# Side-chain swaps in a minibinder for a helix-turn-helix regulator

Target, a helix-turn-helix transcriptional regulator from Bacillales: MPLSVPIWNEGRVGSVLRLLLMMEFGTLINACRTRAGFSQEKLAEMLNRSRSCISKFEKNKKTVDAETFFRVLDLTNSKDILFSIASGVDFVTIAQQILQVTGVGG

Starting minibinder, 66 residues: SQEARDARRLARYARILLAVIEGMRNGPPGDWERRVIDFVNAFQALKRTLKRILRAKGLAHLIEPQ

Predicted complex (target, then binder):
């Protein structure tokens, strides 16, 4: 039986996108750095990056690569951020809503 | 079709994200570097794919807060 549910319902897609956009890795970098007591200059030195690059990451003007994000968590001793992500009901809900929107049940 | 491929991409990344979250919650201790990298890559890919789909459908106004 063909599915009749619209995949691209504007309201549903907007809700999923807003949930995804609430997670901004730059905001997490800022929080982790600040909590650890590091200046942007100090974190930049530790990552072998310019201070300007760190500032752009934190403002979400530059997309941070996964390896750099991991190094920030490691340097700031922020494994708790990872466990918060893993325990977050919102991320499971987001993934389940995306699977519903795509029509792929498996 | 491009729409079908995009839907499959979204579903694939969503399943990867669920699997990574499950591993963080219930998997063996250790390997947290791999788990962080997989999470970030899957999450960023999901956002990129969804944004591309919305732009292709003329729904770019839904992206504006980002």
């Amino acid at each position: 039986m063909p599915l009749s549910v619209p995949i691209w319902n504007e309201g549903r897609v907007g809700s999923v996108l807003r949930l995804l956009l609430m997670m901004e890795f730059g905001t997490l970098i800022n929080a982790c750095r600040t909590r650890a007591g590091f200046s942007q200059e100090k974190l930049a030195e530790m990552l072998n990056r310019s201070r300007s690059c760190i500032s752009k990451f934190e403002k979400n003007k530059k997309t941070v690569d996964a390896e750099t994000f991991f190094r920030v968590l490691d340097l700031t001793n922020s494994k708790d951020i990872l466990f918060s992500i893993a325990s977050g009901v919102d991320f499971v809900t987001i993934a389940q809503q995306i699977l519903q929107v795509t029509g792929v049940g498996g | 079709s491009q729409e079908a491929r995009d839907a499959r991409r979204l579903a694939r990344y969503a399943r990867i994200l669920l699997a990574v979250i499950e591993g963080m919650r219930n998997g063996p201790p250790g390997d947290w570097e791999r788990r962080v990298i997989d999470f970030v890559n899957a999450f960023q890919a999901l956002k990129r794919t969804l944004k591309r789909i919305l732009r292709a459908k003329g729904l770019a106004h839904l992206i504006e807060p980002q």

The site was a largely helical, hydrophobic surface. The binder's first helix lay along the target from Ala86 to Val104, including Phe91. Its second helix covered target Phe25, Phe69 and Phe70 and continued toward target Leu17 and Trp8.

All structures and binding outcomes here came from computation, and none was measured. Each round applied one or more swaps to the template, meaning the best design so far.

## 1. L50I

With L50I, predicted binding was about the same, and the starting design remained the template. Leu50, on the binder's second helix, had rested against target Leu17. Isoleucine only grazed target Leu17, Leu20, Leu21 and Ile98, suggesting that the exact shape of this hydrophobic side chain mattered little.

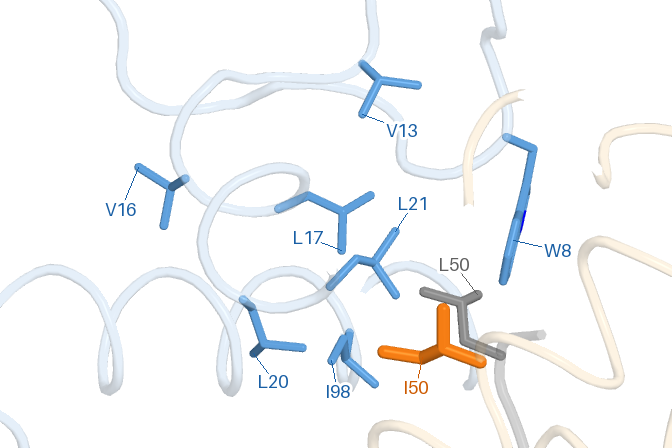
L50I, with the old side chain gray, the new one orange, and target residues including Leu17 and Ile98 blue. Here and below, any dashes link polar atoms that lie close in one sampled model; the text counts only contacts that most of the models share.

## 2. L18Q

L18Q was favored by the calculation and entered the template. On the binder's first helix, Leu18 had touched target Val92 and Ala95. Glutamine kept the former contact and hydrogen-bonded to the backbone of target Phe91, which a leucine side chain cannot do. That bond may have helped, although the binder also shifted, rearranging contacts along the helix.

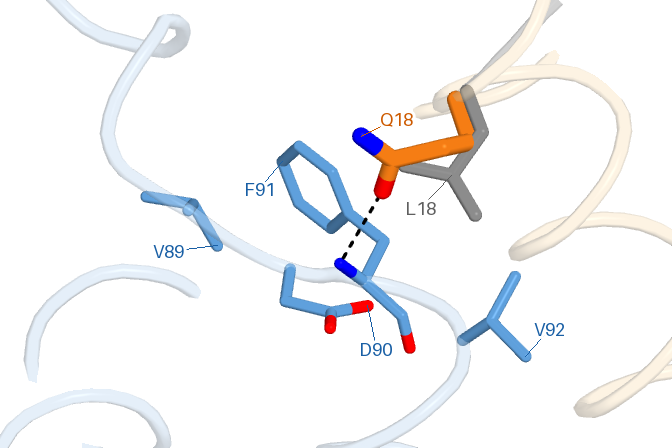
L18Q near target Phe91 and Val92, with the old binder laid onto the new pose.

## 3. E3V, L17M, F43W, L50I

Together, E3V, L17M, F43W and L50I were expected to make a much weaker binder and were dropped. Binder positions 3 and 17 kept their partners, while Ile50 lost target Leu20 and Leu21. At binder position 43, tryptophan retained target Leu20 and Phe25 but exchanged Met23 for Phe91. Its larger ring may have fitted poorly, though no swap could be singled out.

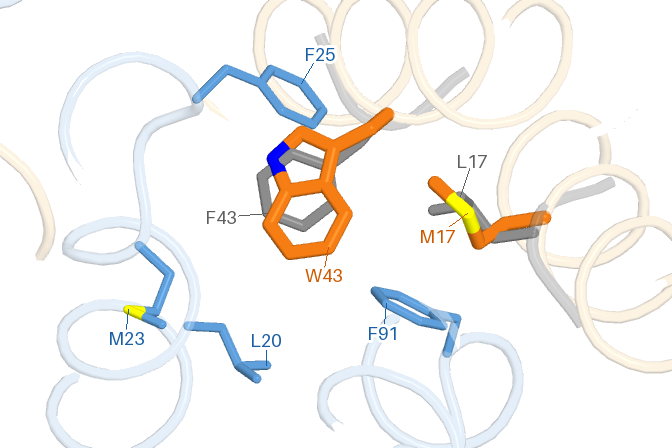
F43W and L17M among target Leu20, Met23, Phe25 and Phe91.

## 4. Q44R, E64P

The calculation favored Q44R with E64P, and both were carried forward. Binder Arg44 stayed against target Phe25 and added a hydrogen bond to the backbone of target Val64. In the binder's tail, Glu64 had lacked a steady partner, whereas proline's nonpolar ring settled against target Leu21 and Met22. Either addition could explain the gain.

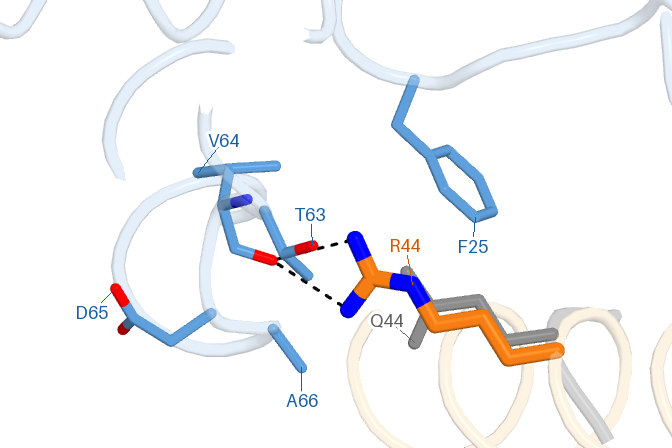
Q44R beside target Phe25 and Val64.

## 5. A14Y

A14Y was strongly disfavored, so the template stood. Binder Ala14 had nestled against target Phe91 and Val92; tyrosine kept only Phe91. Along the same helix, binder Ala7, Leu10 and Gln18 also lost contacts. A methyl group probably allowed a close approach that the bulky ring prevented.

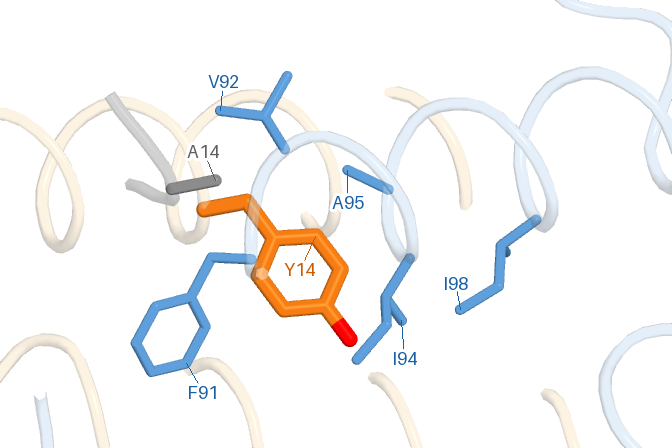
A14Y with target Phe91, Val92 and Ala95.

## 6. I21P, M24Y

The variant carrying I21P and M24Y was expected to be a weaker binder and was set aside. Binder Ile21 had spanned target Phe83, Ala86, Ser87 and Phe91, but proline merely brushed Phe83. Tyrosine at binder position 24 kept target Phe83 while trading Leu82 for Asp80. Lost hydrophobic packing and proline's tendency to disrupt helices were both plausible causes.

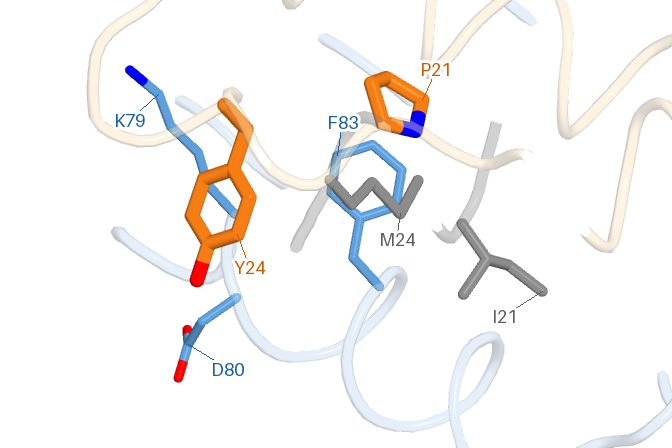
I21P and M24Y near target Asp80 and Phe83, with the old binder laid onto the new pose.

## 7. Q18L, I21L, R25W, V36F

The calculation heavily disfavored the combination of Q18L, I21L, R25W and V36F, and none was kept. Binder position 18 lost its hydrogen bond, and positions 21 and 25 both left target Phe83. Binder Phe36 met the same target residues as valine had: Phe69, Phe70, Leu73 and Leu82. The binder shifted, perhaps to accommodate the added bulk.

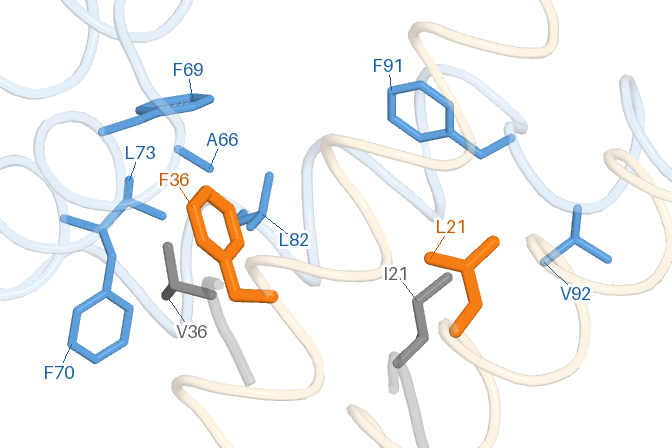
V36F and I21L with target Phe69, Phe70, Leu82 and Phe91.

## 8. A11L, Q18A, R35Y, L46F

A11L, Q18A, R35Y and L46F gave a design expected to be a stronger binder, which became the template. Binder Leu11 reached target Ala95 and Leu99, where alanine had made no lasting contact. Binder Phe46 lay against target Phe91 and Ala95, whereas leucine had only skimmed Phe91. Binder Ala18 gave up the backbone hydrogen bond, and position 35 had no steady partner before or after. The added hydrophobic packing may have outweighed the lost bond.

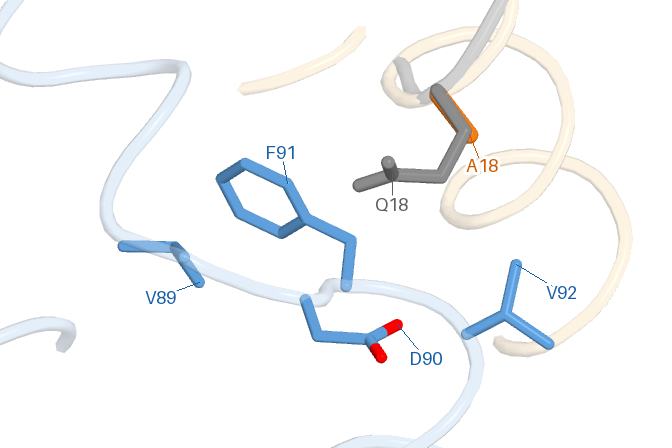
Q18A beside target Asp90, Phe91 and Val92.

## 9. R25N, F43L

R25N with F43L was disfavored and discarded. Binder position 25 still touched target Phe83. At binder position 43, leucine held target Met23, Phe25 and Phe91 but lost Leu20. Together with round 3, this suggested that phenylalanine's size suited the patch, although neither replacement was tested alone.

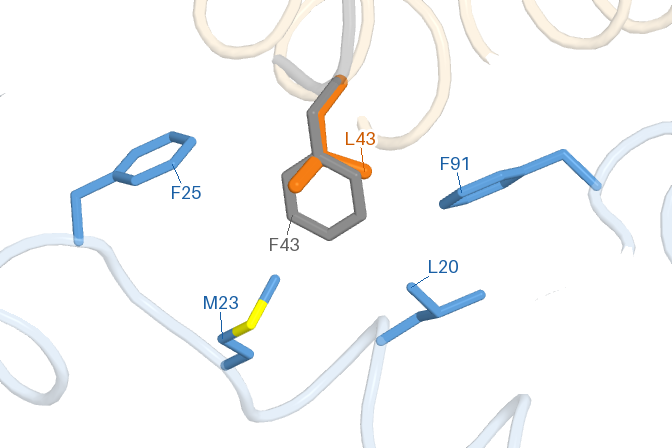
F43L among target Leu20, Met23, Phe25 and Phe91.

## 10. K57R

K57R was neither favored nor disfavored, and the template kept lysine. Binder Lys57 had leaned on target Thr102 and Val104. Arginine retained Val104 and hydrogen-bonded to the backbones of target Thr102 and Gly103. Near the chain's end, such bonds may simply have replaced bonds to water.

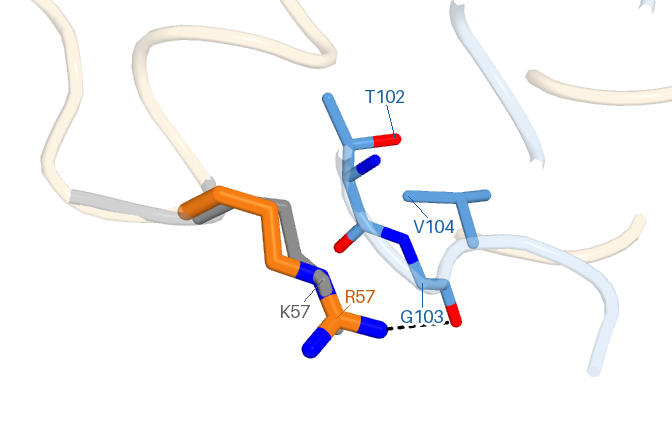
K57R with target Thr102, Gly103 and Val104.

## 11. L50A

L50A left expected binding roughly level and was not adopted. Binder Leu50 had contacted target Leu17, Leu21 and Ile98, while alanine scarcely reached the last two. The lost packing carried no clear cost, implying, as in round 1, that this position contributed little.

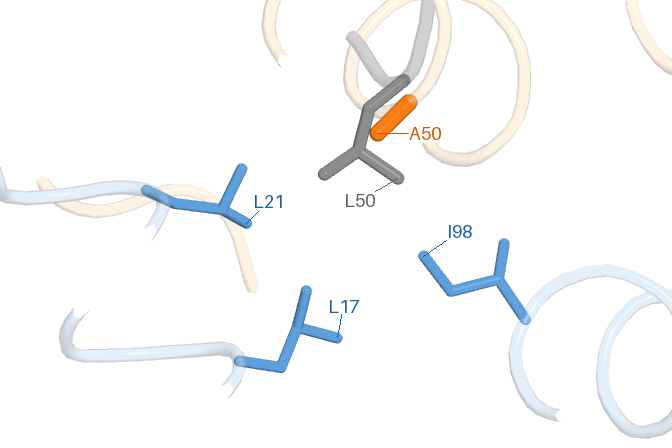
L50A facing target Leu17, Leu21 and Ile98.

## 12. I37L

The calculation was essentially indifferent to I37L, so isoleucine stayed. Both side chains lay against target Ala66 and Glu67. These similarly sized hydrophobic groups appeared interchangeable here.

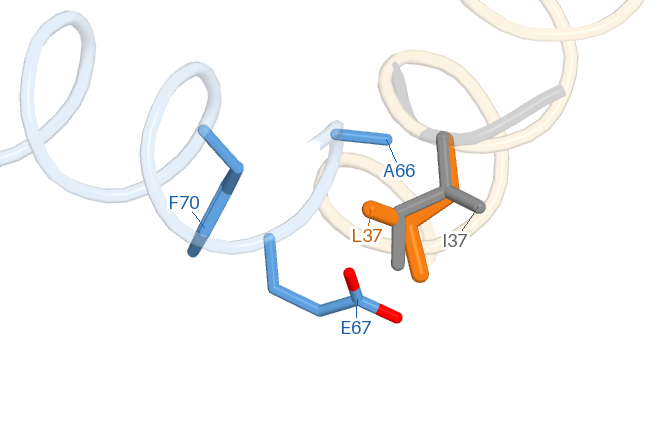
I37L near target Ala66, Glu67 and Phe70.

## 13. A14L, A18L, E33M, V40L

With A14L, A18L, E33M and V40L, the design was expected to be a weaker binder, and the template was unchanged. Binder Leu14 kept target Phe91 and Val92, and binder Leu40 kept target Phe25, Ala66 and Phe69. Binder Leu18 pressed on target Val92, and binder Met33 added target Glu67. Elsewhere, binder Lys47 lost its salt bridge to target Glu24. Crowding at position 14 would fit round 5, but was not isolated here.

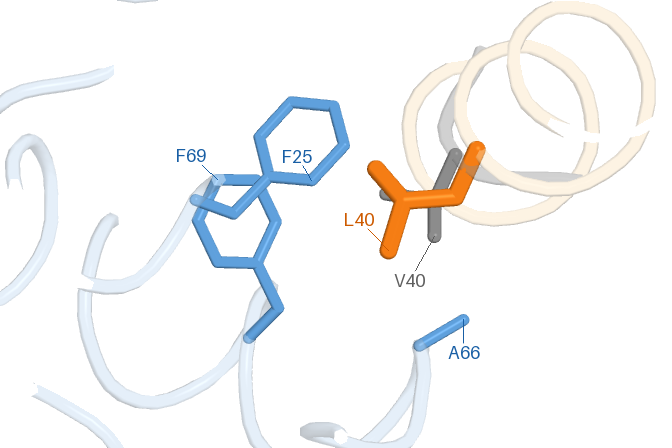
V40L against target Phe25, Ala66 and Phe69.

## 14. L10K, E33Y, R44V, K57V

The set L10K, E33Y, R44V and K57V was strongly disfavored and went no further. The variant could not be placed reliably on the target, so its contacts offered no explanation. In the template, binder Leu10 touched target Ala95 and Leu99, a nonpolar patch likely to suit lysine poorly. Valine also could not reproduce a side-chain hydrogen bond from binder Arg44.

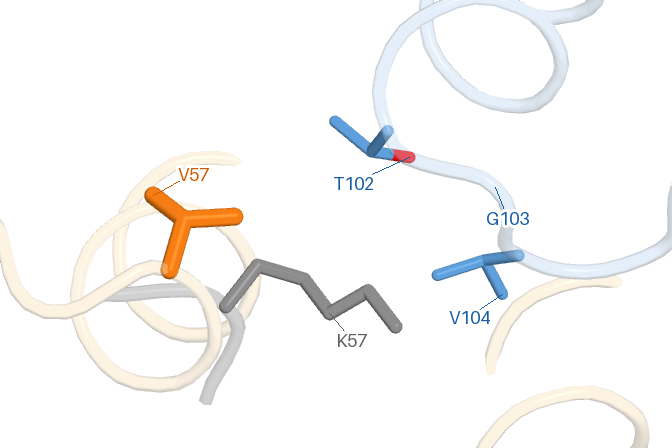
K57V near target Thr102 and Val104, with the variant laid onto the earlier design's pose.

## 15. I21V, K57R

The I21V and K57R variant was expected to bind about as well as the template, which was retained. Binder Val21 held target Ala86 and Ser87 but lost Phe91, while binder Arg57 hydrogen-bonded to the backbone of target Gly103. Since K57R alone had been neutral, the shorter branched residue at position 21 seemed tolerable.

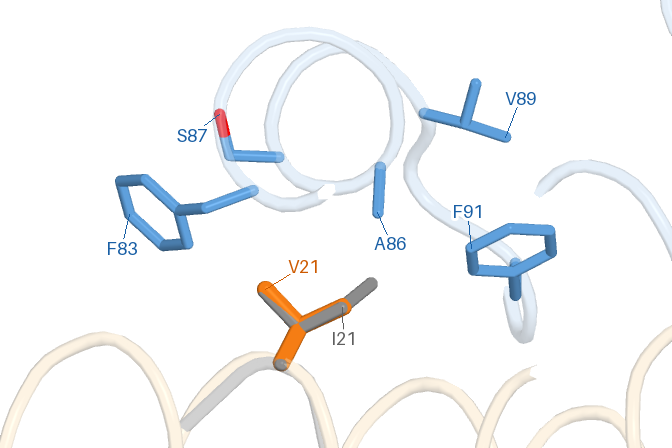
I21V with target Ala86, Ser87 and Phe91.

## 16. E3M, L17F, K51Q, P64E

E3M, L17F, K51Q and P64E were expected to yield a far weaker binder and were rejected. Binder Met3 touched target Val104, and binder Phe17 stayed on target Phe91, but binder Phe43 and Phe46 both lost that ring. Binder Gln51 let go of target Leu21, and binder Glu64 lost target Leu21 and Met22. Disruption at either patch could have been responsible.

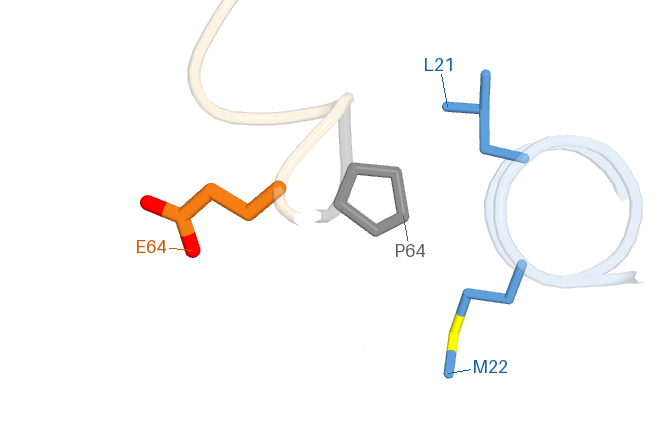
P64E near target Leu21 and Met22.

## What this target wants from a binder

The best design came from round 8: SQEARDARRLLRYARILAAVIEGMRNGPPGDWERYVIDFVNAFRAFKRTLKRILRAKGLAHLIPPQ

It differed from the start by A11L, L18A, R35Y, Q44R, L46F and E64P, and was expected to be a much stronger binder, with a confidently modelled interface.

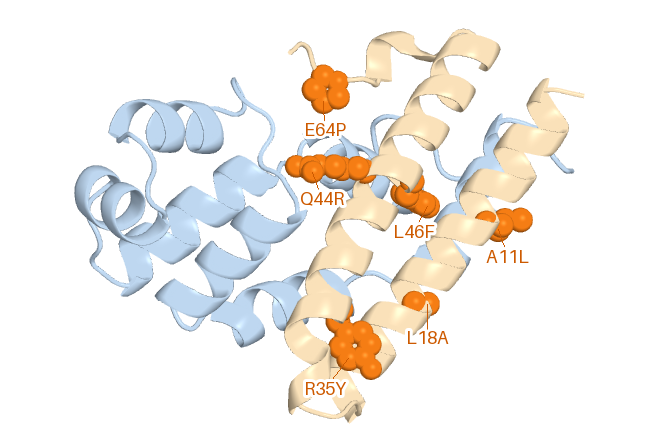
The final complex, with the target pale blue, the binder pale orange and side chains that differ from the start as orange spheres.

The predictions favored broad hydrophobic coverage with carefully sized side chains. On the first helix, that meant leucines at binder positions 10 and 11 for target Ala95 and Leu99, a small alanine at 14, and isoleucine or valine at 21. On the second, binder Val36 and Val40 covered target Phe69, while binder Phe39, Phe43 and Phe46 spanned the surface around target Phe25 and Phe91. Binder Arg44 and Lys47 supplied long, basic side chains that reached the target's backbone, and binder Pro64 extended the nonpolar contact. Much of this picture rested on contacts and grouped swaps.

The calculation cared little about the substitutions tried alone at binder positions 37, 50 and 57. It argued against a bulky ring at 14 and, less directly, against proline at 21, lysine at 10, resizing Phe43, or returning glutamate to 64.